Scientist: The target is a hemerythrin-like domain-containing protein from Pseudomonadota.
Target sequence: MKNDSNEVRQVAAVQAQHTTEQHTTQPQNTAQAPRVDMYGGIHKALRALMADTLLAVGRMDAEDDLELAQVTERVLALLDSCASHLKHENEFVHAAIEARAPGASERIAHEHDEHEKHIASLADAVVALRGCAAEQRAMSALELYRALSLFIAENYQHMHIEETAHNAVLWARYTDAELMEIHDRLVASIPPAEMMEIARWMIPFMNPAERAGMLGGMKQQAPAPAFQAVLDTVRPHLTEREWVKLARALDLPAVAGLVA
Starting binder, a 90-residue minibinder: MKRFSRKDRKKAMKAMKALFEKLEKKAEKVKKKAEENGDSDEIKEELEKVEELLEEALGLFFRMFFIFQFGGGSSEAFEKFLKEIKKLAD

Predicted complex (target, then binder):
């Protein structure tokens, strides 16, 4: 009961801190602690994944065939994640909004249609870059970078609207128990391979308290080999300082100092 | 009733433990073959298949963990999880 809700309250409190709309002036302020936020965690991770991928494209040596292949594959993986995210929101979250507030998700649904077209266009840009003559690679890579930059900017604005306007509708029309049930149906629909990909990029983009909370819960419940596999997945993506903080929080044996 | 019981959570984790133990044994057999026979293409393919199974098993674990820890603990998700573990163990 109480332990299961701590991370949700912690995430909601951090996000409420950024919105500054205090519970003193809103109708829900008279009733509730911070509400269940189905967007907050995944949107933070998607913002980070988008930014990280943009930096990779901008830093890429397009004349290096291996880098070109690896970086363009990262772009395609990002596009797949974005497409899946849109599908899950349409199927589970927008359906819930429309069930109790018809029309309230219409703008965002239209933006999802436009994002699908952008995803297809970016995939075409990757194909073009992979297939162009060597002397055209620098320009084609710049075109991909600029197109991806614009796509990210539109998605950041889009996610902000979901976190503010859509959450407001959900919180006005649904209890937290109902929102958790919607969350369960959404998560249960995700194939295991996709869930692993989400975890692979989501966990490293968390802050230290979030990682400690999640992995601490896993340590208590998971079989030792599964927990070790999680650590092996996460460790390469953390800085030394991030790893030391996590290891301390989890009471892991001191790893030979990576002082260097 | 759509929520995991405490008993259901223990059953789920016991099933995960059995699956990971089975996959660990499979990985050890492949590593032993590599030590005895060298790194053939067949051994590399066998290792890749074990790694794919481990990743799928970990994905099942993450999905169920998100439902236990952050969600409502759906009974339907629990039954789906057990069916998927059984399929992967076969």
């Amino acid at each position: 009961m109480k332990n299961d809700s701590n991370e949700v309250r912690q995430v909601a409190a951090v996000q409420a801190q950024h919105t500054t709309e205090q519970h003193t002036t809103q109708p829900q302020n008279t009733a509730q602690a911070p509400r269940v936020d189905m967007y907050g965690g995944i949107h933070k991770a998607l913002r980070a994944l988008m930014a990280d991928t943009l930096l990779a494209v901008g830093r890429m040596d397009a004349e290096d065939d291996l880098e070109l292949a690896q970086v363009t594959e990262r772009v395609l993986a990002l596009l797949d994640s974005c497409a899946s995210h849109l599908k899950h929101e349409n199927e589970f979250v927008h359906a819930a909004i429309e069930a109790r507030a018809p029309g309230a998700s219409e703008r965002i649904a239209h933006e999802h249609d436009e994002h699908e077209k952008h995803i297809a266009s970016l995939a075409d840009a990757v194909v073009a870059l992979r297939g162009c003559a060597a002397e055209q690679r620098a320009m084609s890579a710049l075109e991909l970078y600029r197109a991806l930059s614009l796509f990210i900017a539109e998605n950041y604005q889009h996610m902000h609207i979901e976190e503010t306007a859509h959450n407001a509708v959900l919180w006005a029309r649904y209890t937290d128990a109902e929102l958790m049930e919607i969350h369960d149906r959404l998560v249960a629909s995700i194939p295991p391979a996709e869930m692993m990909e989400i975890a692979r990029w989501m966990i490293p983009f968390m802050n230290p308290a979030e990682r400690a909370g999640m992995l601490g819960g896993m340590k208590q419940q998971a079989p030792a080999p599964a927990f070790q596999a999680v650590l092996d997945t996460v460790r390469p993506h953390l800085t030394e300082r991030e790893w030391v903080k996590l290891a301390r929080a989890l009471d892991l044996p001191a790893v030979a100092g990576l002082v260097a | 009733m759509k929520r995991f019981s405490r008993k259901d959570r223990k059953k789920a984790m016991k099933a995960m433990k059995a699956l990971f133990e089975k996959l660990e044994k499979k990985a050890e057999k492949v590593k032993k073959k590599a030590e005895e026979n060298g790194d053939s293409d067949e051994i590399k393919e066998e290792l890749e298949k074990v790694e794919e199974l481990l990743e799928e098993a970990l994905g099942l674990f993450f999905r169920m963990f998100f439902i236990f820890q952050f969600g409502g603990g759906s009974s339907e998700a629990f039954e789906k999880f057990l069916k998927e573990i059984k399929k992967l163990a076969d």
Everything said here about structure and binding is computed, not measured in an experiment. The first candidate puts two mutations into helix 2 of the binder, F61L and R63K. Suppose both were introduced. What would happen to binding?

Colleague: It would likely improve, so both carry forward into the parent sequence. Binder F61 lies against the target's M218, A222 and V230, and L61 keeps only A222. R63 rests on target V187, A188 and M195, with its side chain hydrogen-bonded to the backbone of I190. K63 keeps all of that and adds a bond to the backbone of A188. Perhaps lysine works because it preserves the positive charge and the hydrogen bonding, but the pair was tested together, so neither mutation can claim the gain.

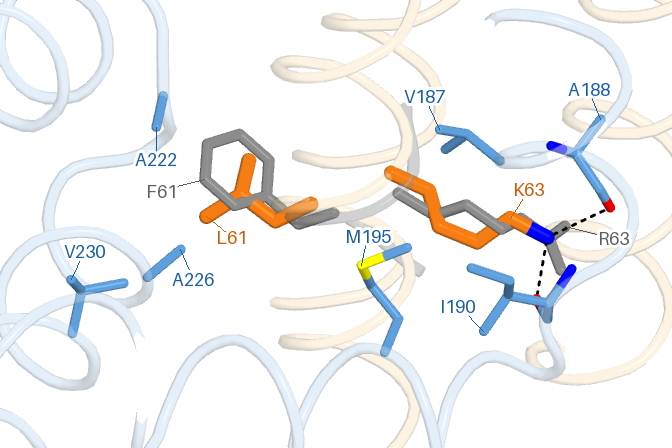
Close-up of F61L and R63K, with the old side chains gray, the new ones orange and target residues, including V187, A188, I190 and A222, blue. These views use one predicted model apiece and draw its polar contacts as dashes; the discussion ignores those that don't recur across predictions.

Scientist: The next candidate changes helix 1, with R9D and K17H. Is it likely to gain or lose affinity for the target?

Colleague: Likely neither; predicted affinity holds, and the parent sequence stays. R9 only grazes the target's Q221, and D9 has no lasting contact. K17 sits on target P223. H17 stays there and adds a side-chain hydrogen bond to the backbone of Q221. That extra bond brings no visible benefit, and the contacts don't say why.

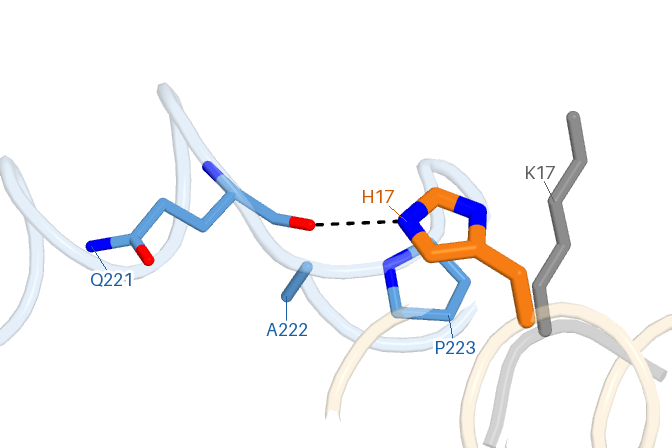
Close-up of K17H beside target residues Q221, A222 and P223.

Scientist: Assume E55F and F65L were introduced, both in helix 2. Is binding predicted to drop?

Colleague: Yes, predicted to drop, so the parent sequence stays. E55 forms a salt bridge with the target's R200, although target E197, of like charge, is also close. F55 gives up that charge pairing and leans on A193 and M196 instead. F65 covers target G217, M218 and Q221, whereas L65 touches M214 and M218. One plausible reason is the lost pairing with R200, but the smaller side chain at 65 could matter as much.

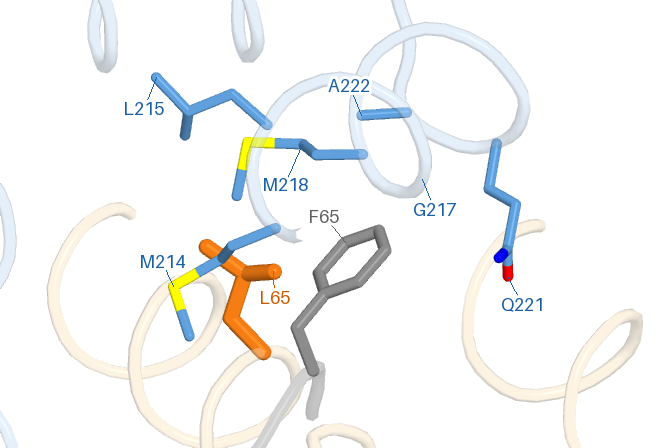
Close-up of F65L with target residues including M214, G217, M218 and Q221.

Scientist: Suppose K17E in helix 1 and F66M in helix 2 were introduced. What would happen to binding?

Colleague: Probably little change at all in the predictions, and the parent sequence stays. E17 remains against the target's P223 despite its reversed charge. F66 reaches target M195, M202 and M214, while M66 settles on V187. The contact at 66 looks thinner, so the contacts don't explain why the candidate holds level.

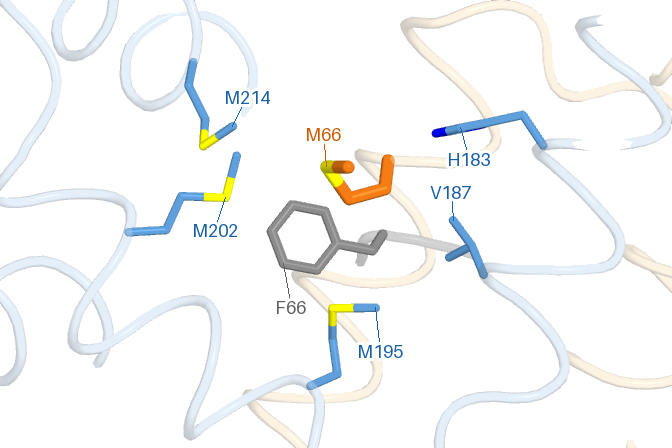
Close-up of F66M with target residues H183, V187, M195, M202 and M214.

Scientist: The next candidate carries L60V and F70R, both in helix 2. Would it gain or lose affinity?

Colleague: Likely neither; predicted affinity holds, and the parent sequence stays. V60 keeps L60's contact with target P192. F70 touches the target's H183, and R70 moves to M180. Elsewhere, binder E55 loses its salt bridge with R200 and E24 leaves P225, while F20 gains P225 and A229 and L58 gains V230. The gains and losses may simply offset each other.

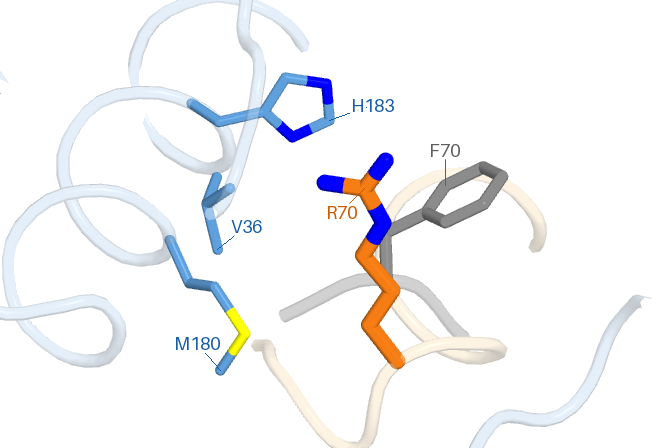
Close-up of F70R with target residues V36, M180 and H183.

Scientist: Assume E24D in helix 1 and E56L in helix 2. Is binding predicted to drop?

Colleague: No, predicted to stay level, so the parent sequence stays. E24 rests on the target's P225, and the shorter D24 has no lasting contact. E56 sits on target A193, and L56 covers both P192 and A193. Binder S74 also picks up a hydrogen bond to target E181. The small gain in greasy contact at 56 may balance the loss at 24.

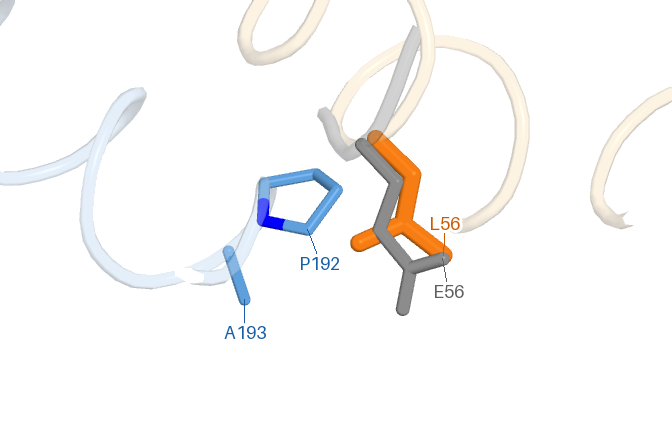
Close-up of E56L with target residues P192 and A193.

Scientist: Suppose F20S and E24L were introduced, both in helix 1. What would happen to binding?

Colleague: It would probably weaken a great deal, and the parent sequence stays. F20 lies on the target's A226, but S20 merely brushes P223. L24 keeps E24's contact with P225. The likelier culprit is F20S, since a small polar serine can't replace a large aromatic ring on a greasy surface. Still, the two mutations were never separated.

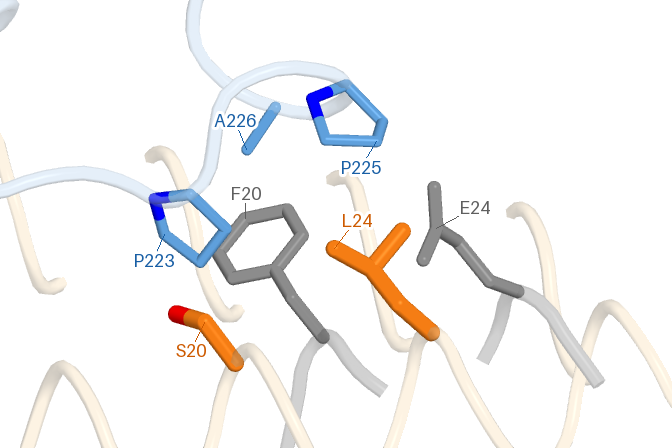
Close-up of F20S and E24L with target residues P223, P225 and A226.

Scientist: K63D and F66Y go into helix 2 together. Would that candidate gain or lose affinity?

Colleague: Likely to lose affinity, by prediction, so the parent sequence stays. D63 keeps the target's V187 and M195 but loses A188 and both hydrogen bonds to the backbone of A188 and I190. Y66 keeps M202, drops M195 and M214, and takes up H183 and V187. New contacts appear near the start of the binder, including a salt bridge from R3 to target D184, without rescuing the result. Swapping a long positive side chain for a short negative one is a reasonable suspect.

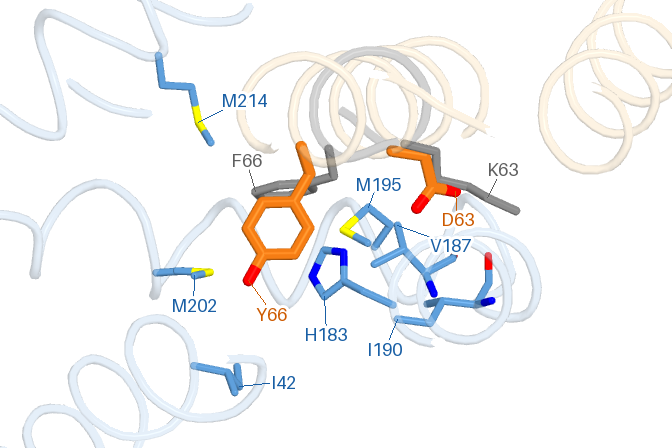
Close-up of K63D and F66Y with target residues including H183, V187, I190 and M195.

Scientist: Assume E56F and K63I, again in helix 2. Is binding predicted to drop?

Colleague: Yes, predicted to drop, and the parent sequence stays. F56 trades the target's A193 for P192. I63 still rests on V187 and M195 and adds P192, but both backbone hydrogen bonds are gone. Isoleucine's side chain cannot hydrogen-bond, which may be the cost here, though E56F could contribute.

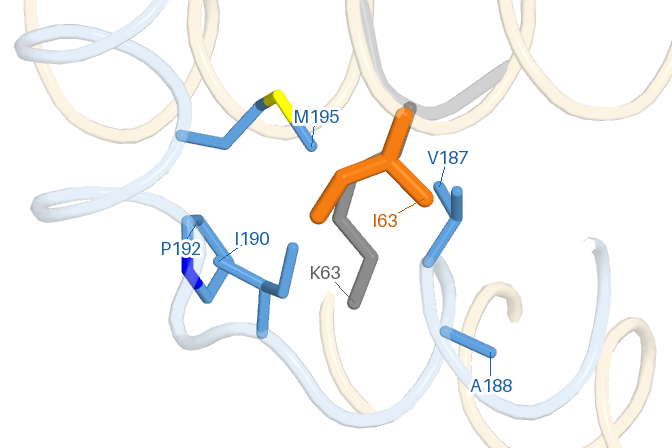
Close-up of K63I with target residues V187, A188, I190, P192 and M195.

Scientist: Suppose G59Y and K63Y were introduced, also in helix 2. What would happen to binding?

Colleague: It would probably weaken sharply, so the parent sequence stays. G59 lies close to the target's P192, M195 and M196 with only light contact, and K63 makes its usual contacts and hydrogen bonds. With both tyrosines in place, the model can't settle on a reliable placement, so no new contacts can be read. Bulk where glycine fits closely may be the problem, but that is a guess.

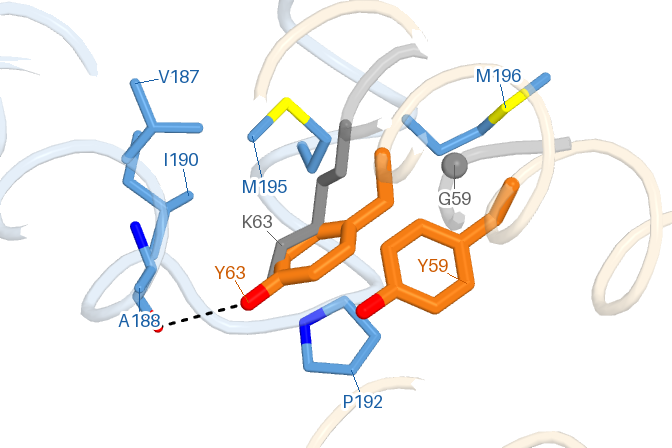
Close-up of G59Y and K63Y with target residues including V187, I190, P192 and M196.

Scientist: M64Y and F65Y are neighbors in helix 2. Is this candidate likely to gain or lose affinity?

Colleague: Likely to gain affinity, by prediction, so both join the parent sequence. M64 has no lasting contact, and Y64 just reaches the target's Q221. Y65 stays on G217 and M218, gives up Q221, and adds a side-chain hydrogen bond to the backbone of A222. Binder F70 also regains M214, and G72 regains a bond from its own backbone to target D184. Tyrosine may suit 65 because it keeps the aromatic ring and adds a polar group, but the credit is shared with M64Y.

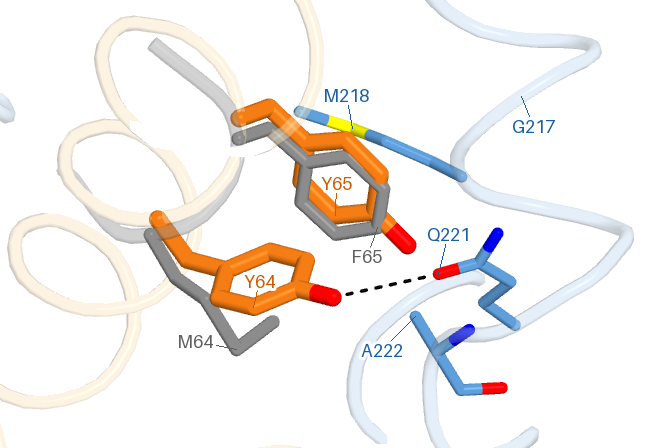
Close-up of M64Y and F65Y with target residues G217, M218, Q221 and A222.

Scientist: Assume M16F in helix 1 and F70M in helix 2. Is binding predicted to drop?

Colleague: No, it's predicted to rise, and both mutations carry forward. M16 grazes the target's P223, while F16 sits firmly on it. M70 gives up M214 for a faint touch on M180. Binder F20 now also covers P225 and A229, and R9 reaches Q221. In exchange, E56 loses P192 and A193, and Y65 loses its bond to A222. The larger aromatic surface at 16 may help, though the pair can't be split.

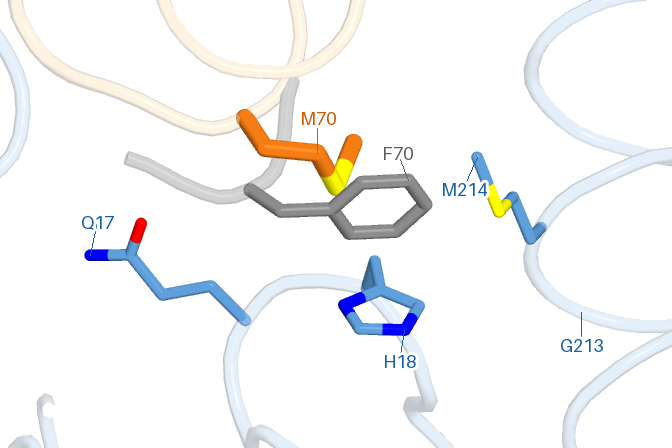
Close-up of F70M with target residues Q17, H18, G213 and M214.

Scientist: Suppose D41P, in helix 2, and G73M, in the loop after it, were introduced. What would happen to binding?

Colleague: It would probably weaken sharply, so the parent sequence stays. Position 41 has no lasting contact before or after. G73 bonds through its own backbone to the target's D184, and M73 loses that bond and only skims the same residue. R9 and L61 also lose their contacts. Methionine's bulk may upset the loop, but D41P could be just as responsible.

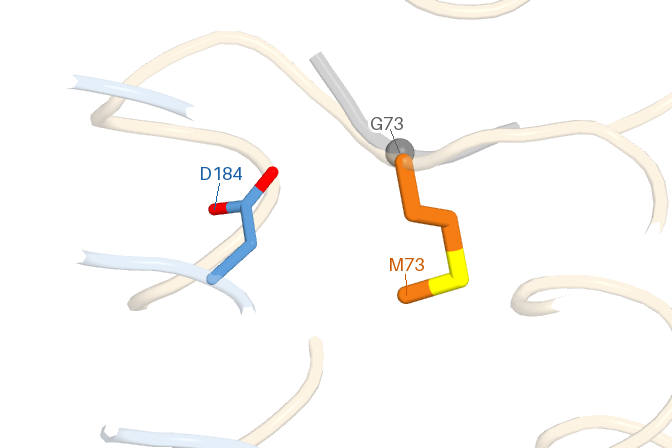
Close-up of G73M beside target residue D184.

Scientist: F62I and K63A sit side by side in helix 2. Would they gain or lose affinity?

Colleague: Likely to lose affinity, by prediction, and the parent sequence stays. F62 is surrounded by the target's M195, M196, A199, I203, M214, M218 and V230. I62 loses M196, I203 and V230. A63 barely meets V187 and M195 and has no hydrogen bonds. Y64 also lets go of Q221. Both new side chains are smaller, which probably leaves the surface less well covered.

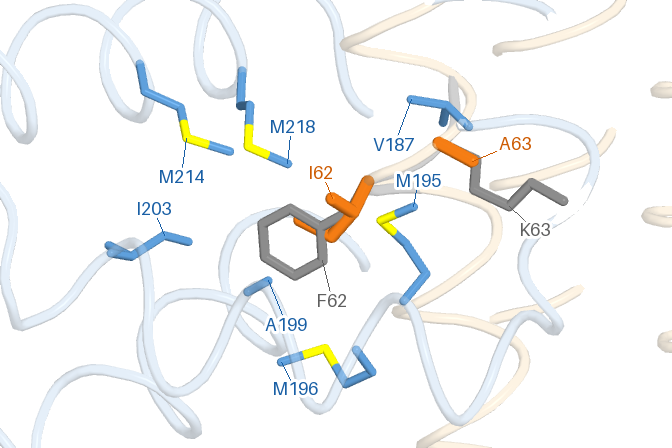
Close-up of F62I and K63A with target residues including V187, M196, I203 and M218.

Scientist: Assume E51K and L54W in helix 2. Is binding predicted to drop?

Colleague: No, predicted to stay level, so the parent sequence stays. Position 51 touches nothing either way. L54 grazes the target's A229, and W54 sits on both P225 and A229. Meanwhile F20 loses those same two residues, so the tryptophan may only be replacing contact that was already there.

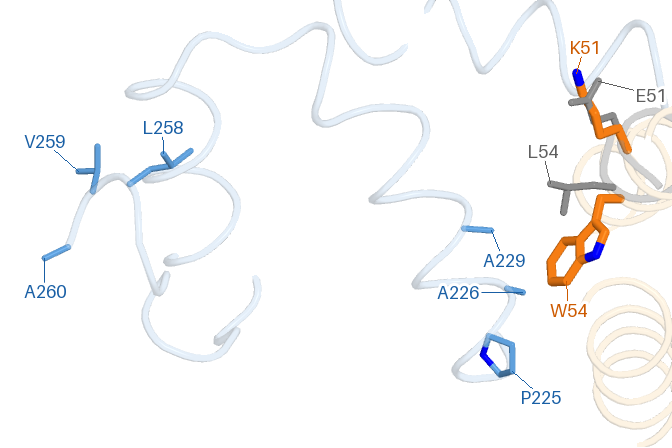
Close-up of E51K and L54W with target residues including P225, A226 and A229.

Scientist: Which design comes out best overall?

Colleague: The one with F61L, R63K, M64Y, F65Y, M16F and F70M, predicted to bind far better than the starting design.
Best design: MKRFSRKDRKKAMKAFKALFEKLEKKAEKVKKKAEENGDSDEIKEELEKVEELLEEALGLLFKYYFIFQMGGGSSEAFEKFLKEIKKLAD

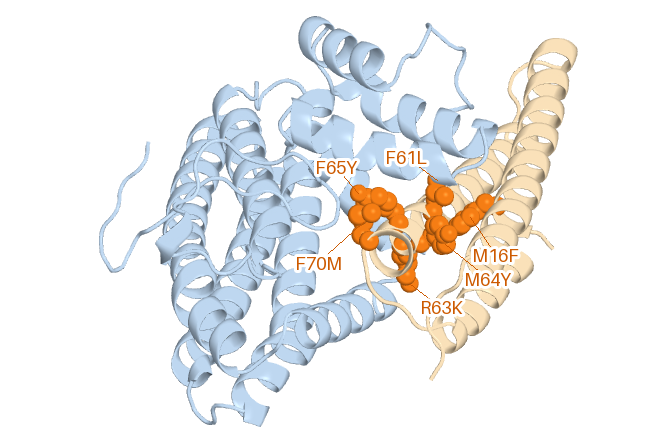
The whole final complex, with the target pale blue, the binder pale orange and the side chains that differ from the start shown as orange spheres.

Scientist: So what does this target want from a binder?

Colleague: The predictions favor a greasy, largely aromatic face on two helices. F62 is central, set among the target's methionines, and F20 covers the P225 to A229 stretch; shrinking either coincides with a loss. F16 on P223 and Y65 on G217 and M218 both belong to improved pairs, so aromatics look sensible there.

Position 63 favors a long, positive side chain that can bond to the backbone of A188 and I190. Aspartate, isoleucine, tyrosine and alanine all accompany losses, though never alone. Keeping glycine at 59 and 73 looks prudent, with the same doubt.

E55's salt bridge with R200 is worth keeping but not clearly essential, since one candidate loses it and holds level. Positions 17 and 60 tolerate the changes tried. What to avoid is small or polar replacements in the greasy core, loss of the positive charge at 63, and bulk at the close-fitting glycines.